# Nanobody variants against an anti-sigma factor antagonist

The target is an anti-sigma factor antagonist from Actinomycetes: MRLKASRCPCHRLSSRIGGAFMPGLTFASQRLPGVTVISVAGEVDETNAGQLDGYLRQCRQLPGEHMVIDLSEVRFLGSAGLRVLLNTHAFARQHGGSLQLGAPHPVLARFLETTQAQSVLRVHATVEQAVVAALREAQISRPSAPEEKVRVASGLGLQQLP

The starting nanobody, numbered sequentially along its chain: QLQLQESGPGLVKPSETLSLTCTVSGGSISNGADFWGWIRQPPGKGLEWIGHIFATGDTKYNPSLENRVTISVDTSKNQFSLKLSSVTAADTAVYYCARRDVIEGRIEHRGQGTLVTVSS

Folding the sequences together gives this model.
Amino acid sequence: MRLKASRCPCHRLSSRIGGAFMPGLTFASQRLPGVTVISVAGEVDETNAGQLDGYLRQCRQLPGEHMVIDLSEVRFLGSAGLRVLLNTHAFARQHGGSLQLGAPHPVLARFLETTQAQSVLRVHATVEQAVVAALREAQISRPSAPEEKVRVASGLGLQQLP
Amino acid sequence: QLQLQESGPGLVKPSETLSLTCTVSGGSISNGADFWGWIRQPPGKGLEWIGHIFATGDTKYNPSLENRVTISVDTSKNQFSLKLSSVTAADTAVYYCARRDVIEGRIEHRGQGTLVTVSS
């Protein structure tokens, strides 16, 4: 069974404008077969990193899901946002899932290089590359019992071509 | 309050394996924003980084030691460990476990240290 046009609770934009003229942090999600792509737009700092965390948790239906974060519209992500991503990554890996990051703006990519986060997080130049990586992880980890991480055997036998 | 406590034998014979455990209390080793690591200070010398482990099990080791070092994590016991094989007198040192922030890279917490002597 493939999830197409699924009714994901994280489908709607969840961020409400809390501050007067601060540009809001907004989210969108798209469920692909075996992967959820989450687009983040705006700036993430200590005042709103909890919103990012909440949205990512809301989008996660199983602990071992495979997620892609589209960073192409993130103008700024500070230490608080980075901690959310690190915790999301660790949680996913501990449960057989994965987190892929795609298309960080060059300033954000530089920030990741000057921390040790790039050696831990899986960062891709494009969202498409991140999605390919997540799909390959999803083919390896088949949902059956929580935290099982076996490859999709039927996908490798007959229909499996990269 | 986060605390780190080293435990293990204080005396190890040459050619054997040094084995230490760090017990973390007041916080979770499963936290994704931290490296959990080991450093040591041989008598009369400066601090030497041994290596660290991330909550996912990913490790990074000092290249001068990497052939002999294993760091592992046991999230169910909230502990991480160091094994250093084939020890010699040069491995005599005070060993510290430490928590290091992934983002800033600085050590935020360190244990009190435990002296390990390599001697017949």
């Amino acid at each position: 069974m493939r999830l197409k046009a699924s009714r994901c609770p994280c489908h709607r934009l969840s961020s409400r404008i809390g501050g007067a003229f601060m540009p809001g942090l907004t989210f969108a999600s798209q469920r692909l077969p075996g992967v959820t792509v989450i687009s983040v737009a705006g700036e993430v700092d200590e005042t709103n990193a909890g919103q990012l965390d909440g949205y990512l948790r809301q989008c996660r239906q199983l602990p071992g899901e495979h997620m892609v974060i589209d960073l192409s519209e993130v103008r700024f992500l500070g230490s608080a946002g980075l901690r959310v991503l690190l915790n999301t990554h660790a949680f996913a890996r501990q449960h057989g899932g994965s987190l892929q990051l795609g298309a960080p703006h060059p300033v954000l990519a530089r920030f990741l290089e000057t921390t040790q986060a790039q050696s831990v997080l899986r960062v891709h130049a494009t969202v498409e590359q991140a999605v390919v990586a997540a799909l390959r992880e999803a083919q390896i980890s088949r949902p059956s019992a929580p935290e099982e991480k076996v490859r999709v055997a039927s996908g490798l036998g007959l229909q499996q071509l990269p | 309050q986060l605390q780190l406590q080293e435990s293990g034998p204080g005396l190890v014979k040459p050619s054997e394996t040094l084995s230490l455990t760090c017990t973390v209390s007041g916080g979770s080793i499963s936290n994704g924003a931290d490296f959990w690591g080991w450093i040591r200070q041989p008598p009369g010398k400066g601090l030497e980084w041994i290596g660290h482990i991330f909550a996912t099990g990913d490790t990074k080791y000092n290249p001068s030691l990497e052939n002999r070092v294993t760091i592992s994590v046991d999230t169910s016991k909230n502990q991480f460990s160091l094994k250093l094989s084939s020890v010699t007198a040069a491995d005599t040192a005070v060993y510290y476990c430490a928590r290091r922030d992934v983002i800033e890279g600085r050590i935020e917490h360190r244990g009190q240290g435990t002296l390990v002597t390599v001697s017949s």

All structures and binding changes here are computed predictions, unconfirmed by measurement.

## 1. Ser30 to Asp

Problem: Rate swapping the binder's Ser30 to Asp as positive, negative, or null for affinity.

Solution: Negative, the prediction says. Ser30, in CDR1, only grazes the target's Ala90 and Gln94. The added charge may be unwelcome, but the variant has no reliable bound structure to show why.

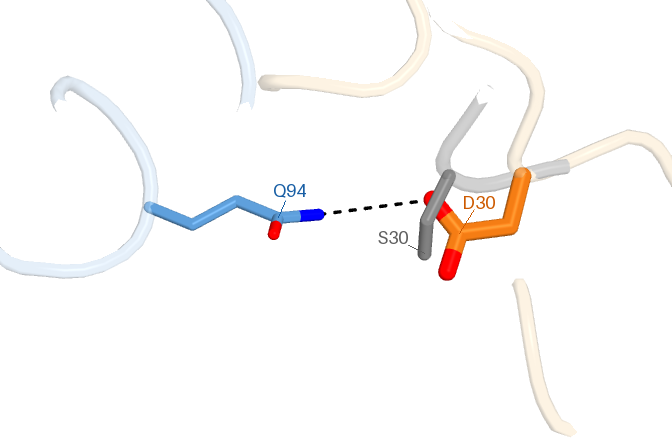
Ser30 to Asp near the target's Gln94, with the old side chain gray, the new one orange and the target blue. Here and below, any dashes link polar atoms that lie close in one sampled model; the text follows the consensus of the predictions, so the two can differ.

## 2. Gly32 to Val

Problem: True or false: with Gly32 to Val, the binder no longer binds as well as the starting design.

Solution: True, it is predicted to bind less well. The backbone of Gly32, in CDR1, hydrogen-bonds to the target's Asn87. The variant cannot be placed confidently; a branched side chain may crowd this close approach.

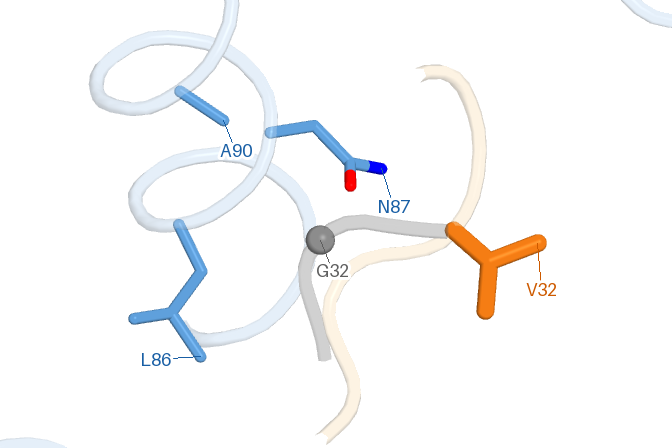
Gly32 to Val beside the target's Leu86, Asn87 and Ala90.

## 3. Gly32 to Ser

Problem: For binding, is Gly32 to Ser an improvement or a regression over the start?

Solution: A predicted regression. Serine is small and polar, yet no dependable pose emerges. Valine's branching is therefore unlikely to be the whole difficulty near the target's Asn87.

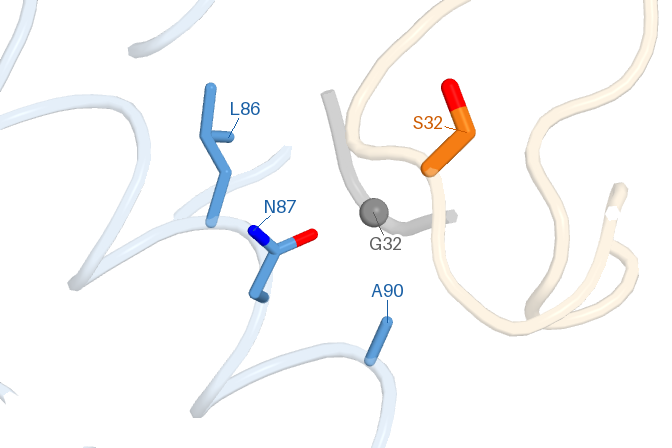
Gly32 to Ser, laid onto the earlier pose, with the target's Leu86, Asn87 and Ala90.

## 4. Thr56 to Met and Ile103 to Tyr

Problem: Are Thr56 to Met and Ile103 to Tyr together positive, negative, or null for affinity?

Solution: Negative, as modelled. Thr56 in CDR2 rests against the target's Ala90 and Arg93, while Ile103 in CDR3 nestles among its Ser79, Leu82, Arg83 and Leu86. Either larger replacement might fit poorly, but the new pose is uncertain and neither swap is tested alone.

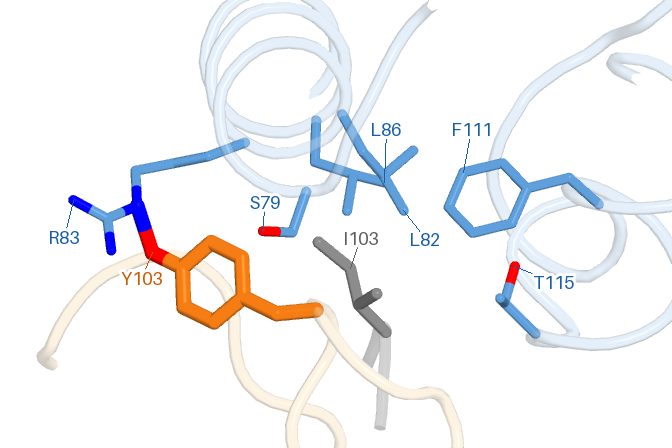
Ile103 to Tyr among target residues including Ser79, Leu82, Arg83 and Leu86.

## 5. Gly32 to Gln

Problem: True or false: Gly32 to Gln weakens binding relative to the start.

Solution: True, by prediction. Glutamine offers hydrogen bonds of its own, but yields no convincing arrangement. Its flexibility apparently cannot substitute for glycine's close backbone contact with the target's Asn87.

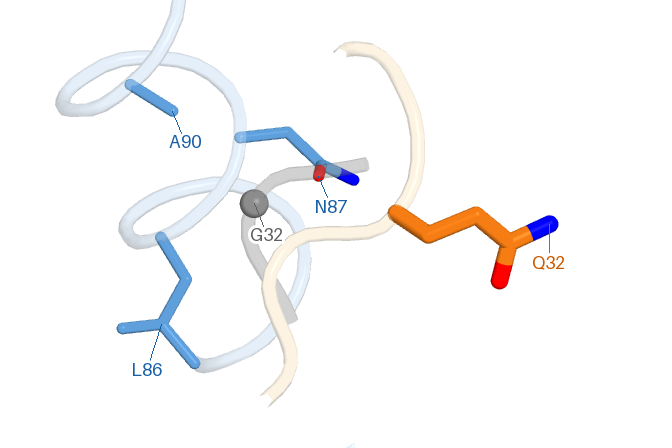
Gly32 to Gln, overlaid on the earlier pose, with the target's Leu86, Asn87 and Ala90.

## 6. Gly32 to Pro

Problem: Does Gly32 to Pro improve on the starting design or set it back?

Solution: It sets predicted binding back, leaving the pose unresolved. Proline restricts the backbone and removes its amide hydrogen, either of which could disturb the bond to the target's Asn87.

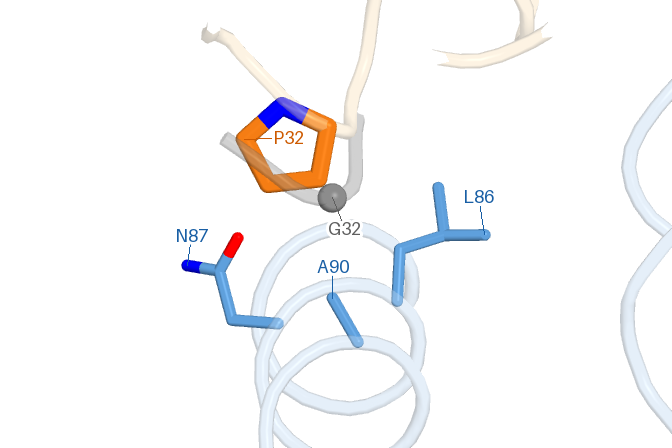
Gly32 to Pro beside the target's Leu86, Asn87 and Ala90.

## 7. Val102 to Leu

Problem: Rate Val102 to Leu as positive, negative, or null for affinity.

Solution: Negative is the expectation. Val102 in CDR3 fits against the target's Leu86, Gln116 and Ala117, and pairs backbone to backbone with Gln116. Leucine is also hydrophobic but reaches farther, and the variant has no trustworthy pose, suggesting that shape matters here.

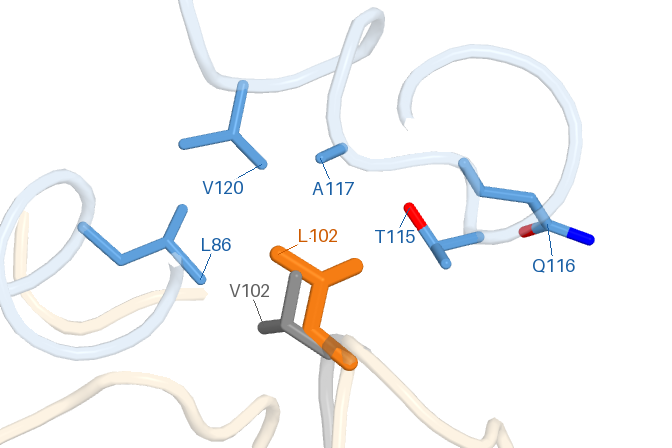
Val102 to Leu among target residues including Leu86, Gln116 and Ala117.

## 8. Asp101 to Gln

Problem: True or false: with Asp101 to Gln, the binder holds the target less well than the start does.

Solution: True, computed binding is weaker. Asp101 in CDR3 forms a salt bridge with the target's Arg83. Neutral glutamine cannot supply that charge pairing, a plausible cause, although its own contacts are uncertain.

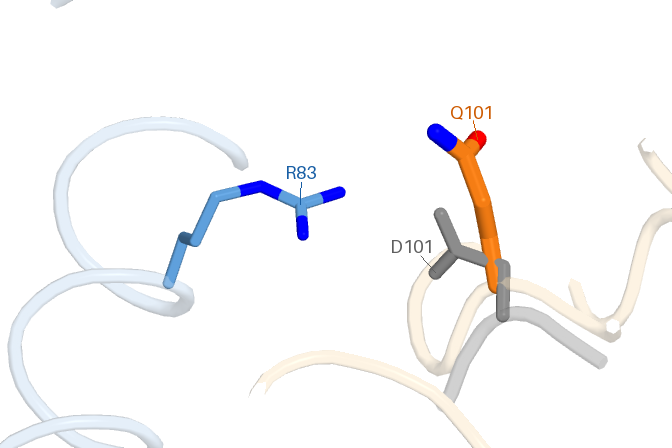
Asp101 to Gln beside the target's Arg83.

## 9. Gly32 to Ala

Problem: Is Gly32 to Ala an improvement or a regression in binding over the start?

Solution: A modelled regression, with no reliable placement. Even a methyl group seems too much near the target's Asn87. Space may be tight, or the loop may need backbone angles that favor glycine.

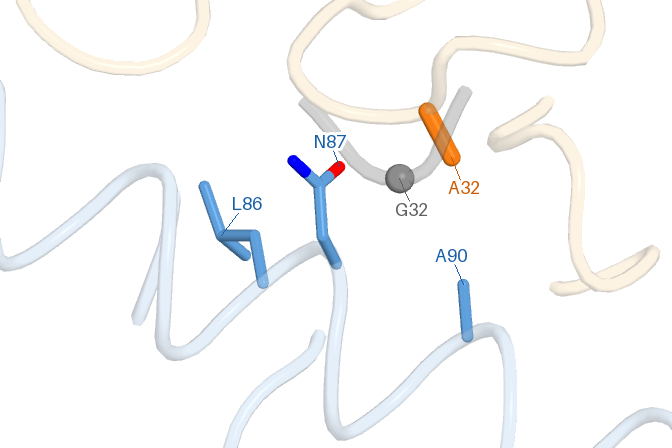
Gly32 to Ala beside the target's Leu86, Asn87 and Ala90.

## 10. Asp101 to Tyr

Problem: Is Asp101 to Tyr positive, negative, or null for affinity?

Solution: Negative, as predicted here, and the pose is doubtful. Like glutamine, tyrosine lacks the charge to pair with the target's Arg83, and its ring apparently does not compensate. The start remains the best design so far.

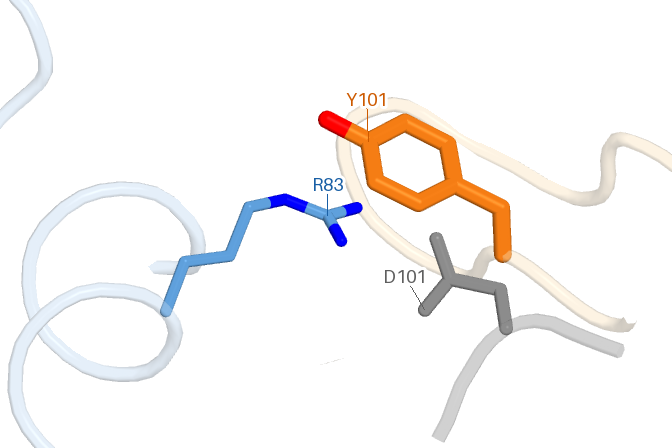
Asp101 to Tyr, laid onto the earlier pose, with the target's Arg83.

## 11. Phe54 to Tyr

Problem: True or false: with Phe54 to Tyr, the binder no longer binds as well as the best design so far.

Solution: False; it is predicted to bind far better, and the swap is kept. Phe54 in CDR2 lies against the target's His89, Ala90 and Val120, and tyrosine retains the packing with His89 and Val120. That alone does not explain the gain, though the added hydroxyl may find a polar partner.

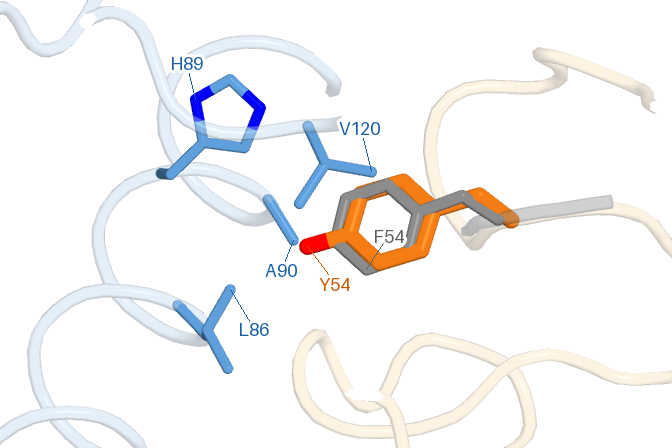
Phe54 to Tyr among the target's Leu86, His89, Ala90 and Val120.

## 12. Ala55 to Val

Problem: For binding, is Ala55 to Val an improvement or a regression over the Tyr54 design?

Solution: A predicted improvement, so Val55 carries forward. Ala55 in CDR2 makes a backbone hydrogen bond to the target's Gln94, whereas valine packs against that residue. The fuller side-chain contact may be worth more than the bond.

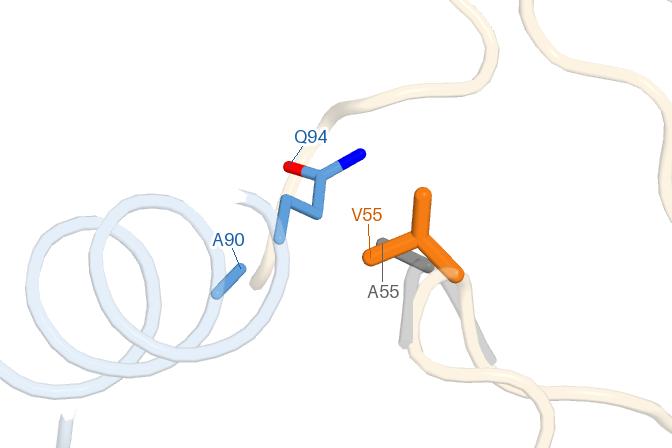
Ala55 to Val beside the target's Ala90 and Gln94.

## 13. Asp34 to Tyr

Problem: Against the best design so far, rate Asp34 to Tyr as positive, negative, or null for affinity.

Solution: Roughly null, by prediction, so Asp34 stays. Neither residue at this CDR1 position engages the target consistently. Elsewhere, the binder's Ser30 gains a hydrogen bond to the target's Gln94, with no evident net benefit.

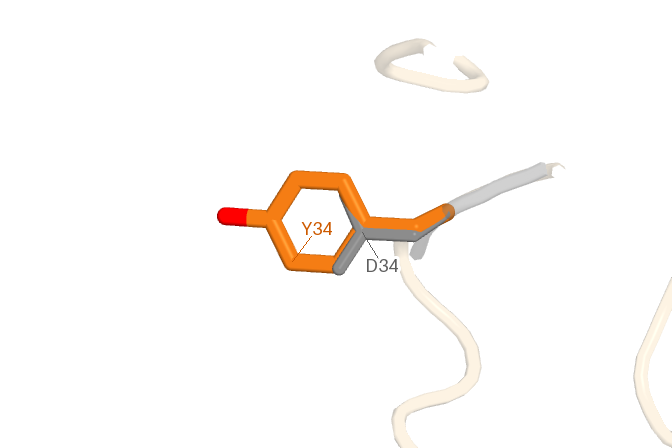
Asp34 to Tyr, with no target residue close enough to draw.

## 14. Asp58 to Ile and Arg100 to Thr

Problem: True or false: with Asp58 to Ile and Arg100 to Thr, binding falls below that of the best design so far.

Solution: True, predicted binding is far worse, and both swaps are dropped. Asp58 in CDR2 only brushes the target's Arg93. Arg100 in CDR3, initially hydrogen-bonded to the target's Gln116, by now just skims it. Such light contacts do not explain the large loss, and the variant offers no credible pose or way to separate the swaps.

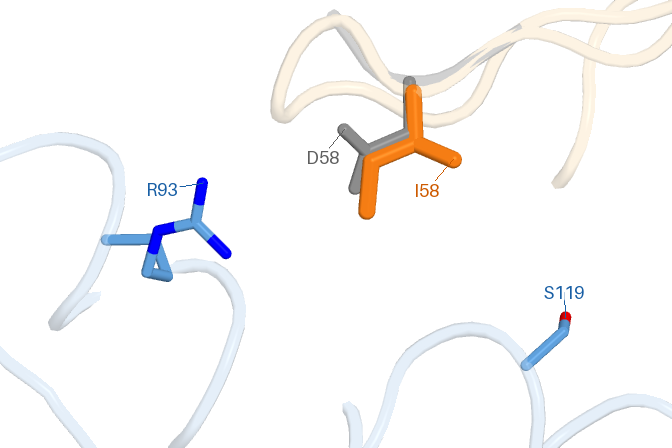
Asp58 to Ile, overlaid on the earlier pose, with the target's Arg93 and Ser119.

## 15. Ala33 to Val and His52 to Arg

Problem: Is Ala33 to Val with His52 to Arg an improvement or a regression over the best design so far?

Solution: An improvement in computed binding, and both are kept. Ala33 in CDR1 scarcely reaches the target's Arg83, Leu86 and Asn87, while valine sits against Arg83 and Leu86. His52 in CDR2 has no lasting contact, while the longer arginine hydrogen-bonds to the target's Ser119. Both appear to close gaps, but neither can be credited alone.

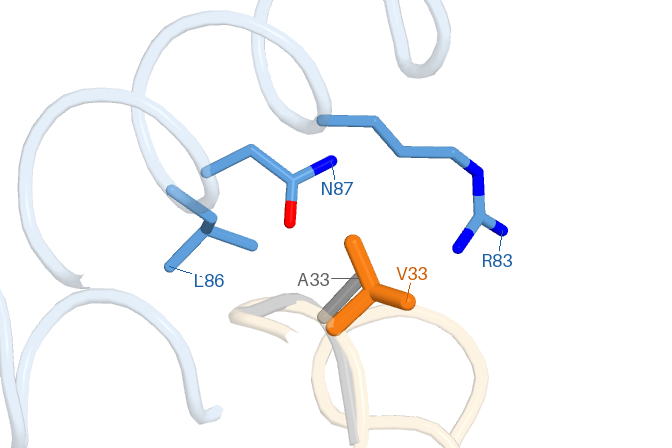
Ala33 to Val beside the target's Arg83, Leu86 and Asn87.

## 16. Gly32 to Lys

Problem: On this updated design, is Gly32 to Lys positive, negative, or null for affinity?

Solution: Strongly negative, as modelled, so glycine stays. Its backbone still bonds to the target's Asn87, whereas the lysine variant has no clear pose. A long, charged side chain probably meets the same obstacle as the other replacements.

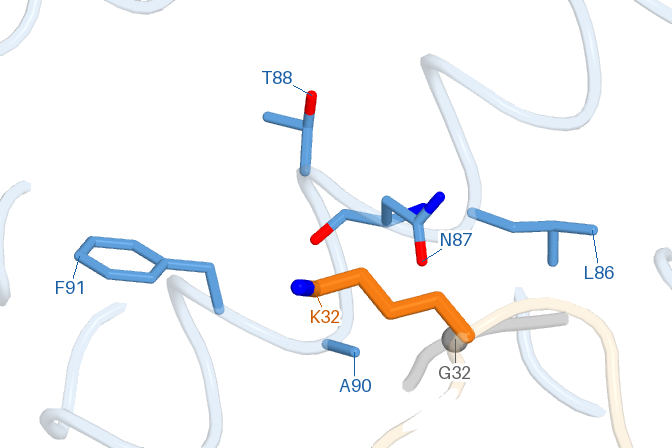
Gly32 to Lys, laid onto the earlier pose, with target residues including Asn87, Ala90 and Phe91.

## 17. Glu104 to Thr

Problem: True or false: with Glu104 to Thr, the binder binds less well than the best design so far.

Solution: False; it is expected to bind about as well, and Glu104 stays. This CDR3 glutamate makes only glancing contact with the target's Arg83, and threonine makes no steady contact. Unlike the charge on the binder's Asp101, this one seems dispensable.

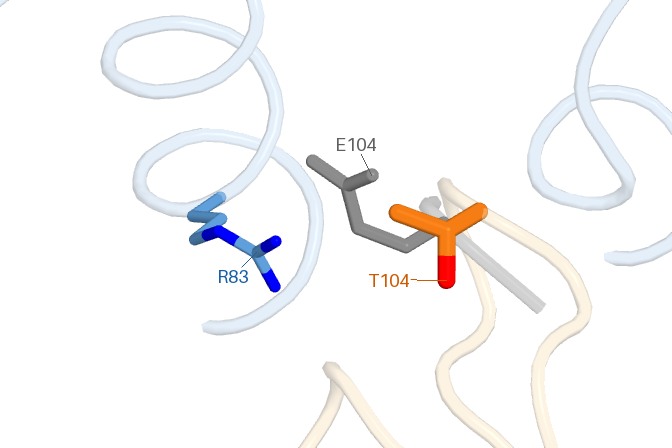
Glu104 to Thr near the target's Arg83.

## What this target wants from a binder

The best design overall carries Ala33 to Val, His52 to Arg, Phe54 to Tyr and Ala55 to Val. It has a confidently modelled interface and is predicted to bind far better than the start.

Its sequence: QLQLQESGPGLVKPSETLSLTCTVSGGSISNGVDFWGWIRQPPGKGLEWIGRIYVTGDTKYNPSLENRVTISVDTSKNQFSLKLSSVTAADTAVYYCARRDVIEGRIEHRGQGTLVTVSS

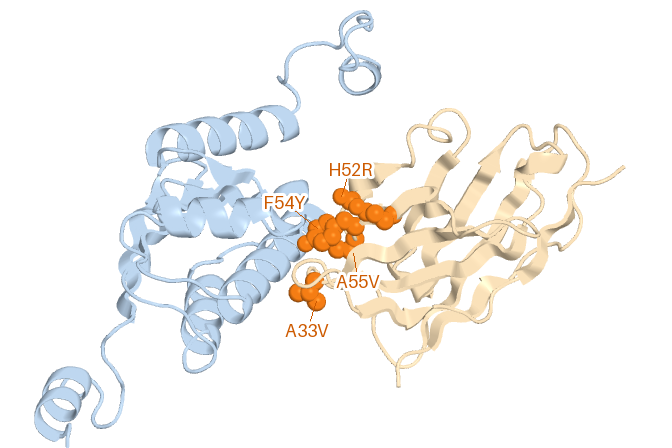
The final complex, with the target pale blue, the binder pale orange and side chains that differ from the start as orange spheres.

On this mostly helical site, the predictions favor branched hydrophobic side chains around the target's Leu86, supplied by the binder's Val33, Val102 and Ile103. Beside them, they favor a negative charge at binder position 101 to pair with the target's Arg83.

In CDR2, they favor tyrosine at 54 and valine at 55. In the final model, Tyr54 packs against the target's His89 and Val120 and hydrogen-bonds to the backbone of its Leu86, which may explain the advantage over phenylalanine. The binder's Arg52, favored jointly with Val33, reaches the target's Ser119. The binder's Ser30, Phe35 and Thr56 complete the interface with a hydrogen bond and further packing.

Above all, the predictions favor keeping the binder's Gly32 against the target's Asn87, since every replacement tried fares worse. They also argue against neutralizing Asp101, lengthening Val102 to leucine, putting aspartate at 30, and the paired swaps tried at 56 and 103 or at 58 and 100.